The target was the MucB/RseB C-terminal domain-containing protein from the Klebsiella/Raoultella group.

Target sequence: AKANLPPQLSGPEGGDKANFNWAPTWLPQGVTEVSSSQRRLPTFDGPVESRLYSDGLFSFSININRATAASSDQLLRTGRRTVSTTVRDNAEITVVGELPPQTAKRISDSIKFKAVQ

Starting nanobody (VHH), numbered sequentially along the chain: EVQLVESGGGLVQPGGSLRLSCAASGFTFSNYGFSWVRQAPGKGLEWVSYIRSNSNKTNYADSVKGRFTISRDNSKNTLYLQMNSLRAEDTASYYCARSLSHLPDYDVWGQGTLVTVSS

Predicted structure:
């Protein structure tokens, strides 16, 4: 469904990730960032920062928003898709894609937040 | 087989109420969040409401705030939408959709249930 949803991730910010206060410190071999964007979702009060990665065969996204009282750790797999949510550093970090669960969790655990300034 | 089946739609007068149900099977209901999404005749899809997997925290489209209430009963594997103060513009097919997170990424949909608000 697309009603009341933010624009799709097409049309990236030229691949620029300098404006985000975070980056993964580990990624699977062969993946590169395809796009990044900040968007608002009807299902969340506040911005969600997203980076999309692909190796040409499969893709995944890293999505970060401010943690809330409803945020909690989660690791789910359905079919070929995995969702790994990790709550830390006042952030809800969600990795979604066709990845093994242990890989999705490793990516989410690898996120580093820049120090203020 | 993973399934979502909506029910409870029908014909109702403006100002009336209906309660929609979405019965889930084939998966662990409590692990997932859910949205209600509607489609008026000849129109695109419109997101209505969302409920997270691990809380009663909910979100609503502005057009339904204060009139609609999403809820879930994990012991019955059922999602609900209580619709009060119905208006003609609420006429639509209503779908429940399973999400893996708060992101707008729905992997299972029901077949829909029609709500008609007409005098």
């Amino acid at each position: 469904a697309k009603a009341n949803l933010p624009p799709q991730l097409s049309g990236p910010e030229g691949g620029d990730k300098a404006n985000f206060n975070w980056a993964p410190t580990w990624l699977p071999q062969g993946v590169t960032e395809v796009s990044s964007s900040q968007r608002r979702l009807p299902t969340f009060d506040g911005p969600v920062e997203s980076r999309l990665y692909s190796d040409g065969l499969f893709s995944f996204s890293i999505n970060i928003n401010r943690a809330t009282a409803a945020s909690s750790d989660q690791l789910l797999r359905t079919g070929r898709r995995t969702v790994s949510t990790t709550v830390r550093d006042n952030a809800e970090i969600t990795v979604v894609g066709e990845l093994p669960p242990q890989t999705a969790k490793r990516i989410s655990d690898s996120i580093k937040f820049k120090a203020v300034q | 087989e993973v399934q979502l089946v909506e029910s409870g739609g029908g014909l109702v007068q403006p100002g009336g109420s209906l309660r929609l149900s979405c019965a889930a099977s084939g998966f662990t209901f409590s692990n997932y969040g859910f949205s209600w999404v509607r489609q008026a005749p000849g129109k695109g899809l419109e997101w209505v409401s969302y409920i997270r997997s691990n809380s009663n925290k909910t979100n609503y489209a502005d057009s339904v705030k204060g009139r609609f209430t999403i809820s879930r009963d994990n012991s019955k594997n059922t999602l609900y939408l209580q619709m009060n103060s119905l208006r003609a513009e609420d006429t639509a097919s209503y779908y429940c959709a399973r999400s893996l997170s708060h992101l707008p990424d729905y992997d299972v949909w029901g077949q829909g249930t029609l709500v008609t608000v007409s005098s």

All structures and binding effects described here were predicted by computation, and none was measured in an experiment.

## Mutant 1: Ser101 and Pro104

S101L+P104Q ranked worse than the starting design, which remained the current lead. In the binder's CDR3, Ser101 had only grazed target Val83 and Thr94, while Pro104 had rested against target Leu41. The mutant could not be placed reliably, so its new contacts were unknown. Losing the rigid proline ring may have loosened the loop, or leucine may have crowded it.

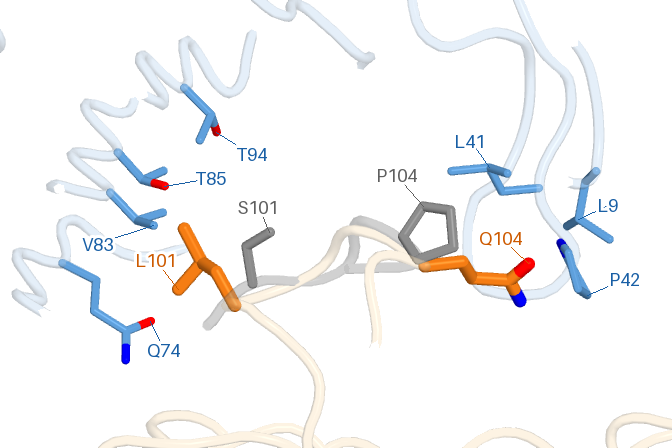
S101L+P104Q near target Leu41, Val83 and Thr94, with old side chains in gray, new ones in orange and target residues in blue. Each close-up shows one of several predicted models, with close polar atoms joined by dashes; the discussion ignores those that don't recur across predictions.

## Mutant 2: Asn54 and Asp107

N54M+D107E came out behind the current lead in the prediction. Asn54 in CDR2 had hydrogen-bonded to target Ser72 and the backbone of Ala70, whereas binder Asp107 had scarcely reached target Thr78. Methionine cannot reproduce an amide's hydrogen bonding, a plausible cost, although no dependable pose emerged to confirm it.

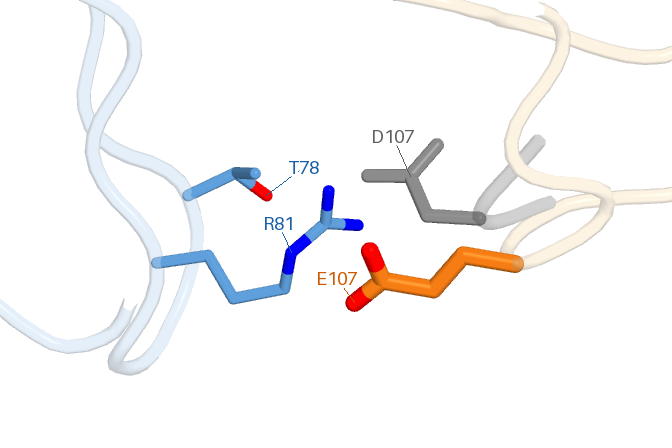
D107E, overlaid on the earlier design's pose, beside target Thr78 and Arg81.

## Mutant 3: Asn59 and Ser101

By the score, N59S+S101V was inferior to the current lead. Binder Asn59 had lain against target Thr43, and the shorter serine may have fallen short of it. Valine also introduced a branched side chain at a CDR3 position that had made little contact. With the mutant's placement uncertain, neither explanation could be preferred.

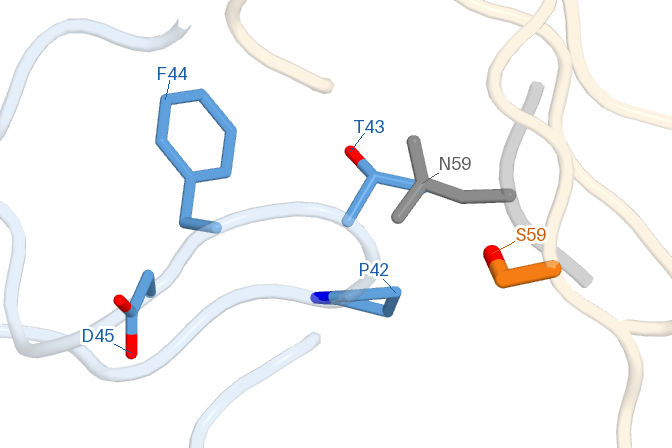
N59S beside the target segment from Pro42 to Asp45.

## Mutant 4: His102 and Asp105

The double leucine mutant H102L+D105L ranked worse. Binder His102 had nestled against target Phe44, Asn65 and Glu92, hydrogen-bonding to Asn65 and, through its backbone, to Thr43. Binder Asp105 had formed a salt bridge with target Arg81. The new arrangement was unresolved, but leucine offers neither charge nor side-chain hydrogen bonds and may have left polar partners unsatisfied.

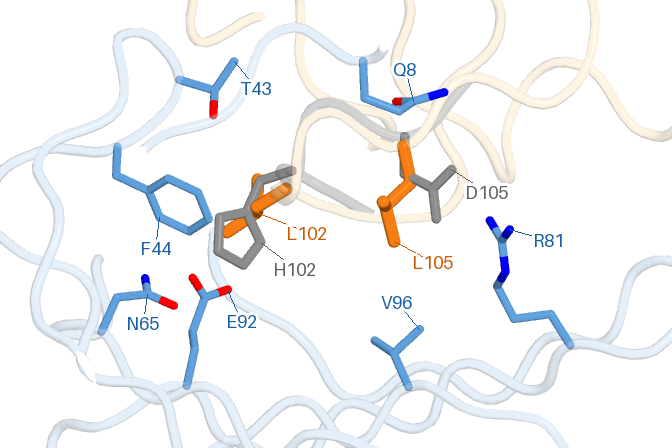
H102L+D105L with target Thr43, Phe44, Asn65, Arg81 and Glu92.

## Mutant 5: Arg52 and Asp107

With R52H+D107N, the design fell behind in the prediction. Arg52 in CDR2 had leaned on target Ala70 and paired its charge with Glu92. Histidine is shorter and mostly neutral, so it probably could not maintain that salt bridge. The mutant gave no trustworthy complex, and neutralizing binder Asp107 may also have mattered.

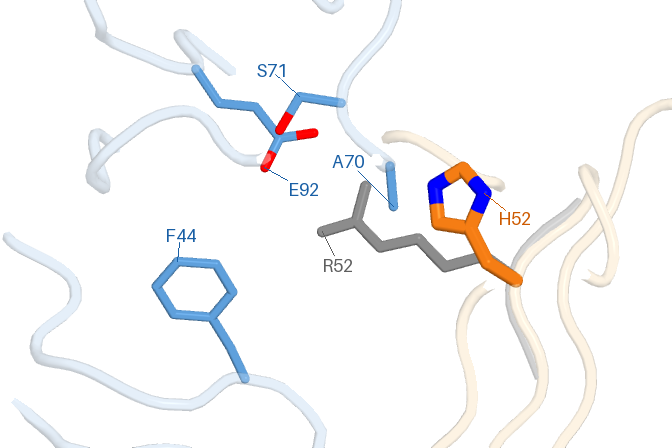
R52H, superimposed on the earlier design's pose, near target Ala70, Ser71 and Glu92.

## Mutant 6: Asp105 and Asp107

D105E+D107N was inferior by the score. Glutamate retained the charge with which binder Asp105 had engaged target Arg81, and asparagine retained roughly the shape of Asp107, at the fringe of target Thr78. Despite these conservative substitutions, no reliable binding mode was found. The old contacts did not explain the result.

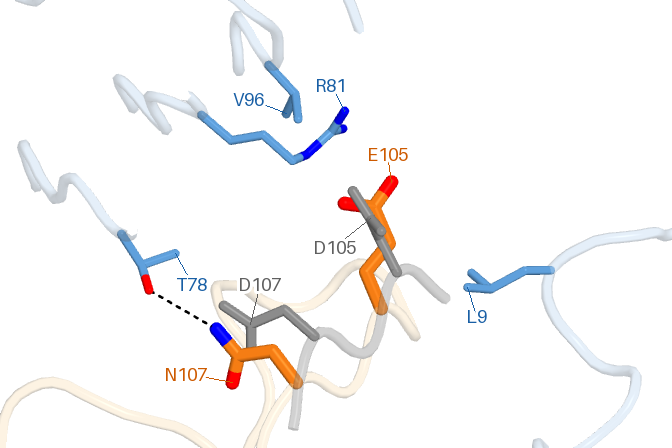
D105E+D107N near target Thr78, Arg81 and Val96.

## Mutant 7: Asn31 and Leu100

The prediction put N31E+L100Q behind the current lead. Asn31 in CDR1 had touched target Leu76 and made a backbone hydrogen bond to Gln74, while binder Leu100 had covered target Thr78 and Val83. The new contacts could not be assigned, but a carboxylate and an amide may have been costly to bury against this largely nonpolar surface.

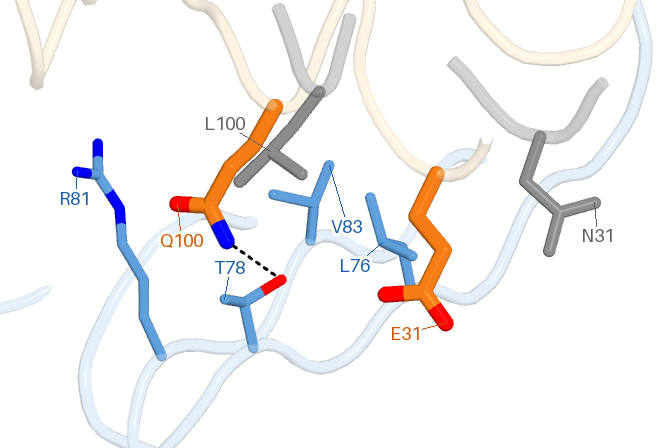
N31E+L100Q with target Leu76, Thr78, Arg81 and Val83.

## Mutant 8: Tyr50 and Asn59

Y50E+N59R ranked worse than the current lead. Both original CDR2 residues had pressed against target Thr43, as had framework Trp47. Exchanging an aromatic ring and a neutral amide for flexible, charged side chains may have disrupted this seat for the target loop, though the mutant's geometry remained uncertain.

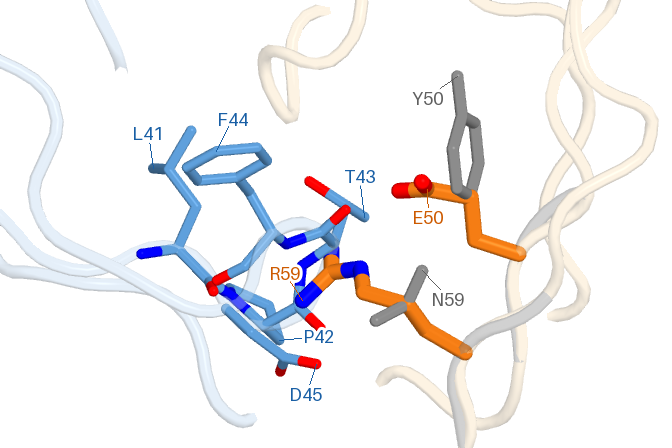
Y50E+N59R, laid onto the earlier design's pose, along target Leu41 to Asp45.

## Mutant 9: Tyr32 and Leu103

Y32W+L103Y enlarged two side chains and came out behind in the prediction. Binder Tyr32 had contacted target Leu76, and binder Leu103 had sat on target Asn63 and Thr94. No convincing pose was obtained. The broader indole or the tyrosine hydroxyl might have fitted poorly, but the paired substitutions could not be judged separately.

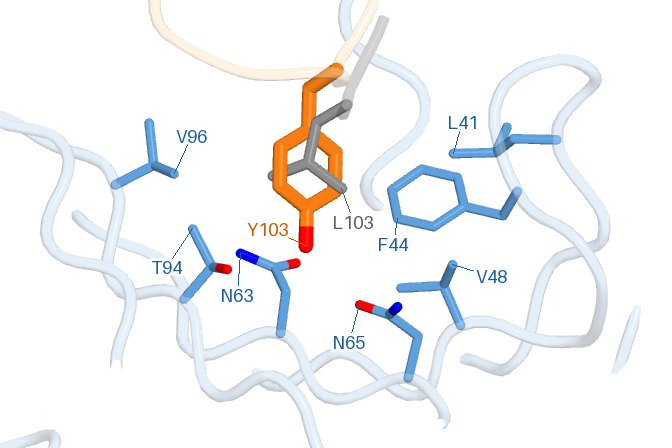
L103Y among target Phe44, Val48, Asn63 and Thr94.

## Mutant 10: Arg52 and Asn59

R52I+N59L proved inferior by the score. Like histidine earlier, isoleucine lacked the long, positive side chain that had linked binder position 52 to target Glu92. Leucine preserved the approximate size of Asn59 but removed its polarity beside target Thr43. Loss of the salt bridge was a reasonable inference, with no firm structure to support it.

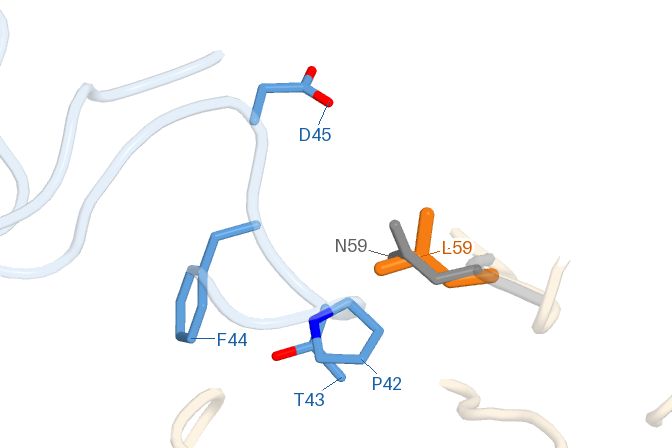
N59L next to target Pro42, Thr43, Phe44 and Asp45.

## Mutant 11: Asn54 and Leu100

The mutant carrying N54Q+L100Y ranked worse. Glutamine kept the binder's amide but extended it by a methylene, possibly beyond the reach suited to target Ala70 and Ser72. Tyrosine may have been too bulky for the place Leu100 had occupied on target Thr78 and Val83. Neither new side chain could be located with confidence.

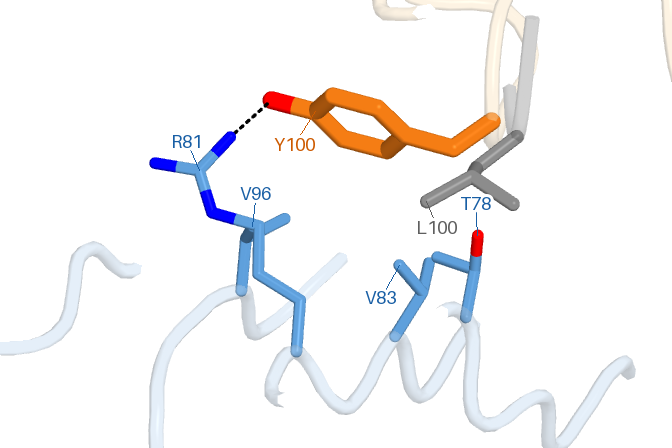
L100Y near target Thr78, Arg81, Val83 and Val96.

## Mutant 12: Asn31 and His102

N31Y+H102T finished behind the current lead in the prediction. The backbone hydrogen bonds from these binder positions to target Gln74 and Thr43 could in principle have survived, but the complex was too uncertain to tell. Tyrosine may have crowded target Leu76, or threonine may have given up histidine's contacts around target Asn65 without compensation.

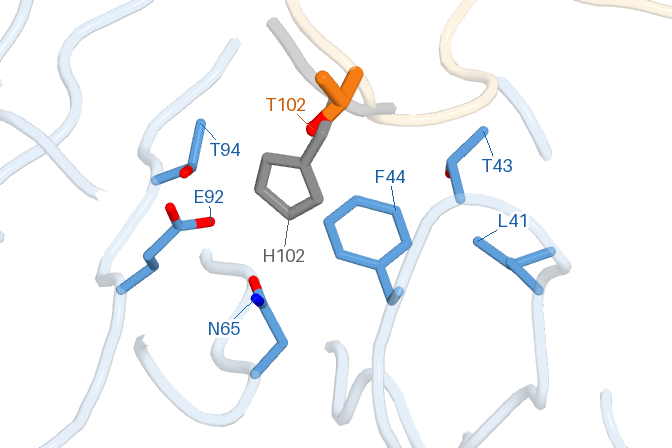
H102T with target Thr43, Phe44, Asn65 and Glu92.

## Mutant 13: Asn54 and Tyr106

By the score, N54V+Y106V was inferior, and its pose was doubtful. Valine removed the binder amide that had bonded to target Ala70 and Ser72. Binder Tyr106 had only brushed target Thr43, although it might have supported CDR3. Methionine, glutamine and valine at position 54 had each accompanied a setback, suggesting a preference for asparagine without isolating it.

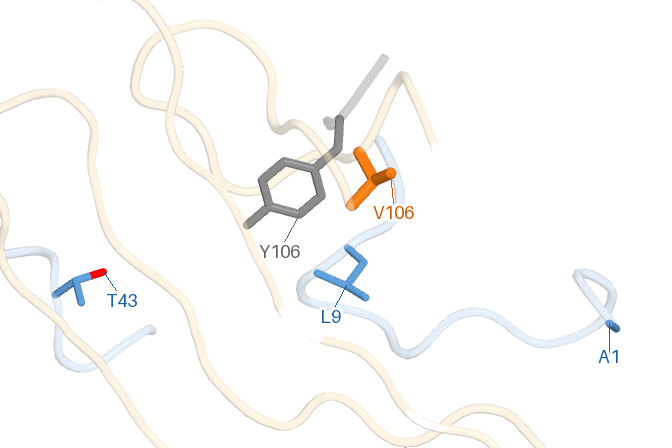
Y106V with target Ala1, Leu9 and Thr43.

## Mutant 14: Tyr32 and Asp107

Y32P+D107N ranked worse and yielded no well-defined complex. Proline removed the binder ring that had met target Leu76 and may have distorted CDR1. D107N had been present in two other lower-ranked mutants, so it could not be assumed harmless despite the marginal contact of Asp107 with target Thr78.

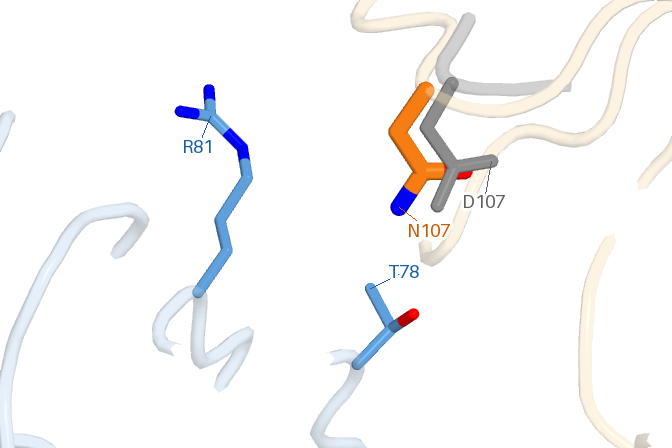
D107N beside target Thr78 and Arg81.

## Mutant 15: Ser101 and His102

S101G+H102N came out far ahead in the prediction, and both substitutions passed into the current lead. Gly101 only skimmed target Gln74, Leu76 and Val83. Asn102 lightly touched target Phe44 and Gln74, giving up histidine's close packing and its hydrogen bonds to Thr43 and Asn65.

The binder also shifted on the target. Its Tyr32 gained a hydrogen bond to target Thr78, and its Pro104 settled against target Thr43 and Phe44. Meanwhile, binder Leu100 left target Thr78, and binder Asp105 lost its salt bridge to Arg81. The contacts at the substituted positions did not explain so large a gain. Glycine and asparagine both tolerate unusual backbone angles, so together they may have let CDR3 adopt a more favorable shape.

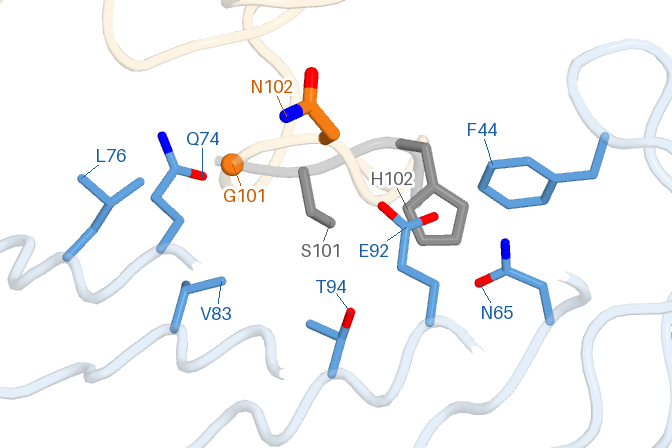
S101G+H102N among target Phe44, Asn65, Gln74, Leu76 and Val83.

## Mutant 16: Lys57 and Leu103

Added to the current lead, K57Q+L103F ranked better and was retained. Binder Lys57 had by then made only glancing contact with target Ala70, whereas Gln57 hydrogen-bonded to the backbone of target Thr43. Binder Leu103 had rested on target Asn63, and Phe103 kept that contact while reaching Phe44, Val48 and Thr94. Elsewhere, binder Arg52 regained its packing against target Ala70, and the Asn102 backbone bonded to target Gln74.

The phenyl ring plausibly filled a partly hydrophobic hollow, though the glutamine may have contributed as much. The earlier L103Y mutant differed in its hydroxyl, its partner substitution and its CDR3 sequence, any of which might explain the contrast.

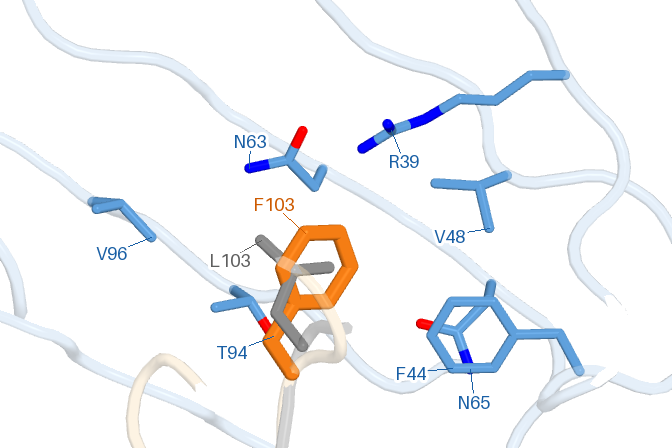
L103F among target Phe44, Val48, Asn63 and Thr94.

## The resulting design and the target's preferences

The best design combined K57Q+S101G+H102N+L103F. It ranked far better than the starting nanobody, and its interface was predicted with confidence.

Final sequence: EVQLVESGGGLVQPGGSLRLSCAASGFTFSNYGFSWVRQAPGKGLEWVSYIRSNSNQTNYADSVKGRFTISRDNSKNTLYLQMNSLRAEDTASYYCARSLGNFPDYDVWGQGTLVTVSS

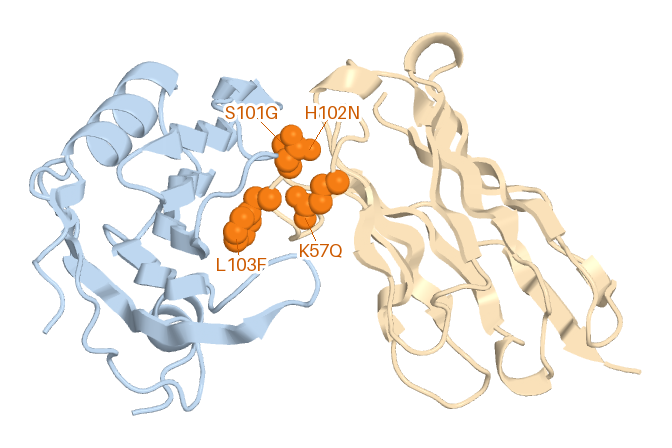
The whole final complex, with the target in pale blue, the binder in pale orange and the side chains that differ from the start as orange spheres.

The predictions favored nonpolar packing across the target's strands and the loop from Pro42 to Phe44. Binder Phe103 supplied an aromatic ring against target Phe44, Val48, Asn63 and Thr94, and binder Leu100 an aliphatic surface for Val83 and Val96. Asn31 and Tyr32 in CDR1 covered target Leu76. Binder Trp47, Tyr50, Asn59 and Pro104 gathered around target Thr43, whose backbone bonded to the neutral, polar Gln57.

Complementary charges accompanied this packing: binder Arg52 paired with target Glu92, and binder Asp105, in the final model, with target Arg39. The backbones of binder Asn31 and Asn102 bonded to target Gln74, while binder Arg52 and Asn56 lay against target Ala70.

The predictions disfavored mutants that replaced Arg52 or Asn54, put charges at positions 50 and 59, enlarged residue 101, or made residue 100 polar or aromatic. Because substitutions always came in pairs, each of these cautions remained tentative. The most strongly favored change was glycine with asparagine at binder positions 101 and 102, small residues that made little side-chain contact themselves but may have allowed their neighbors to fit the target.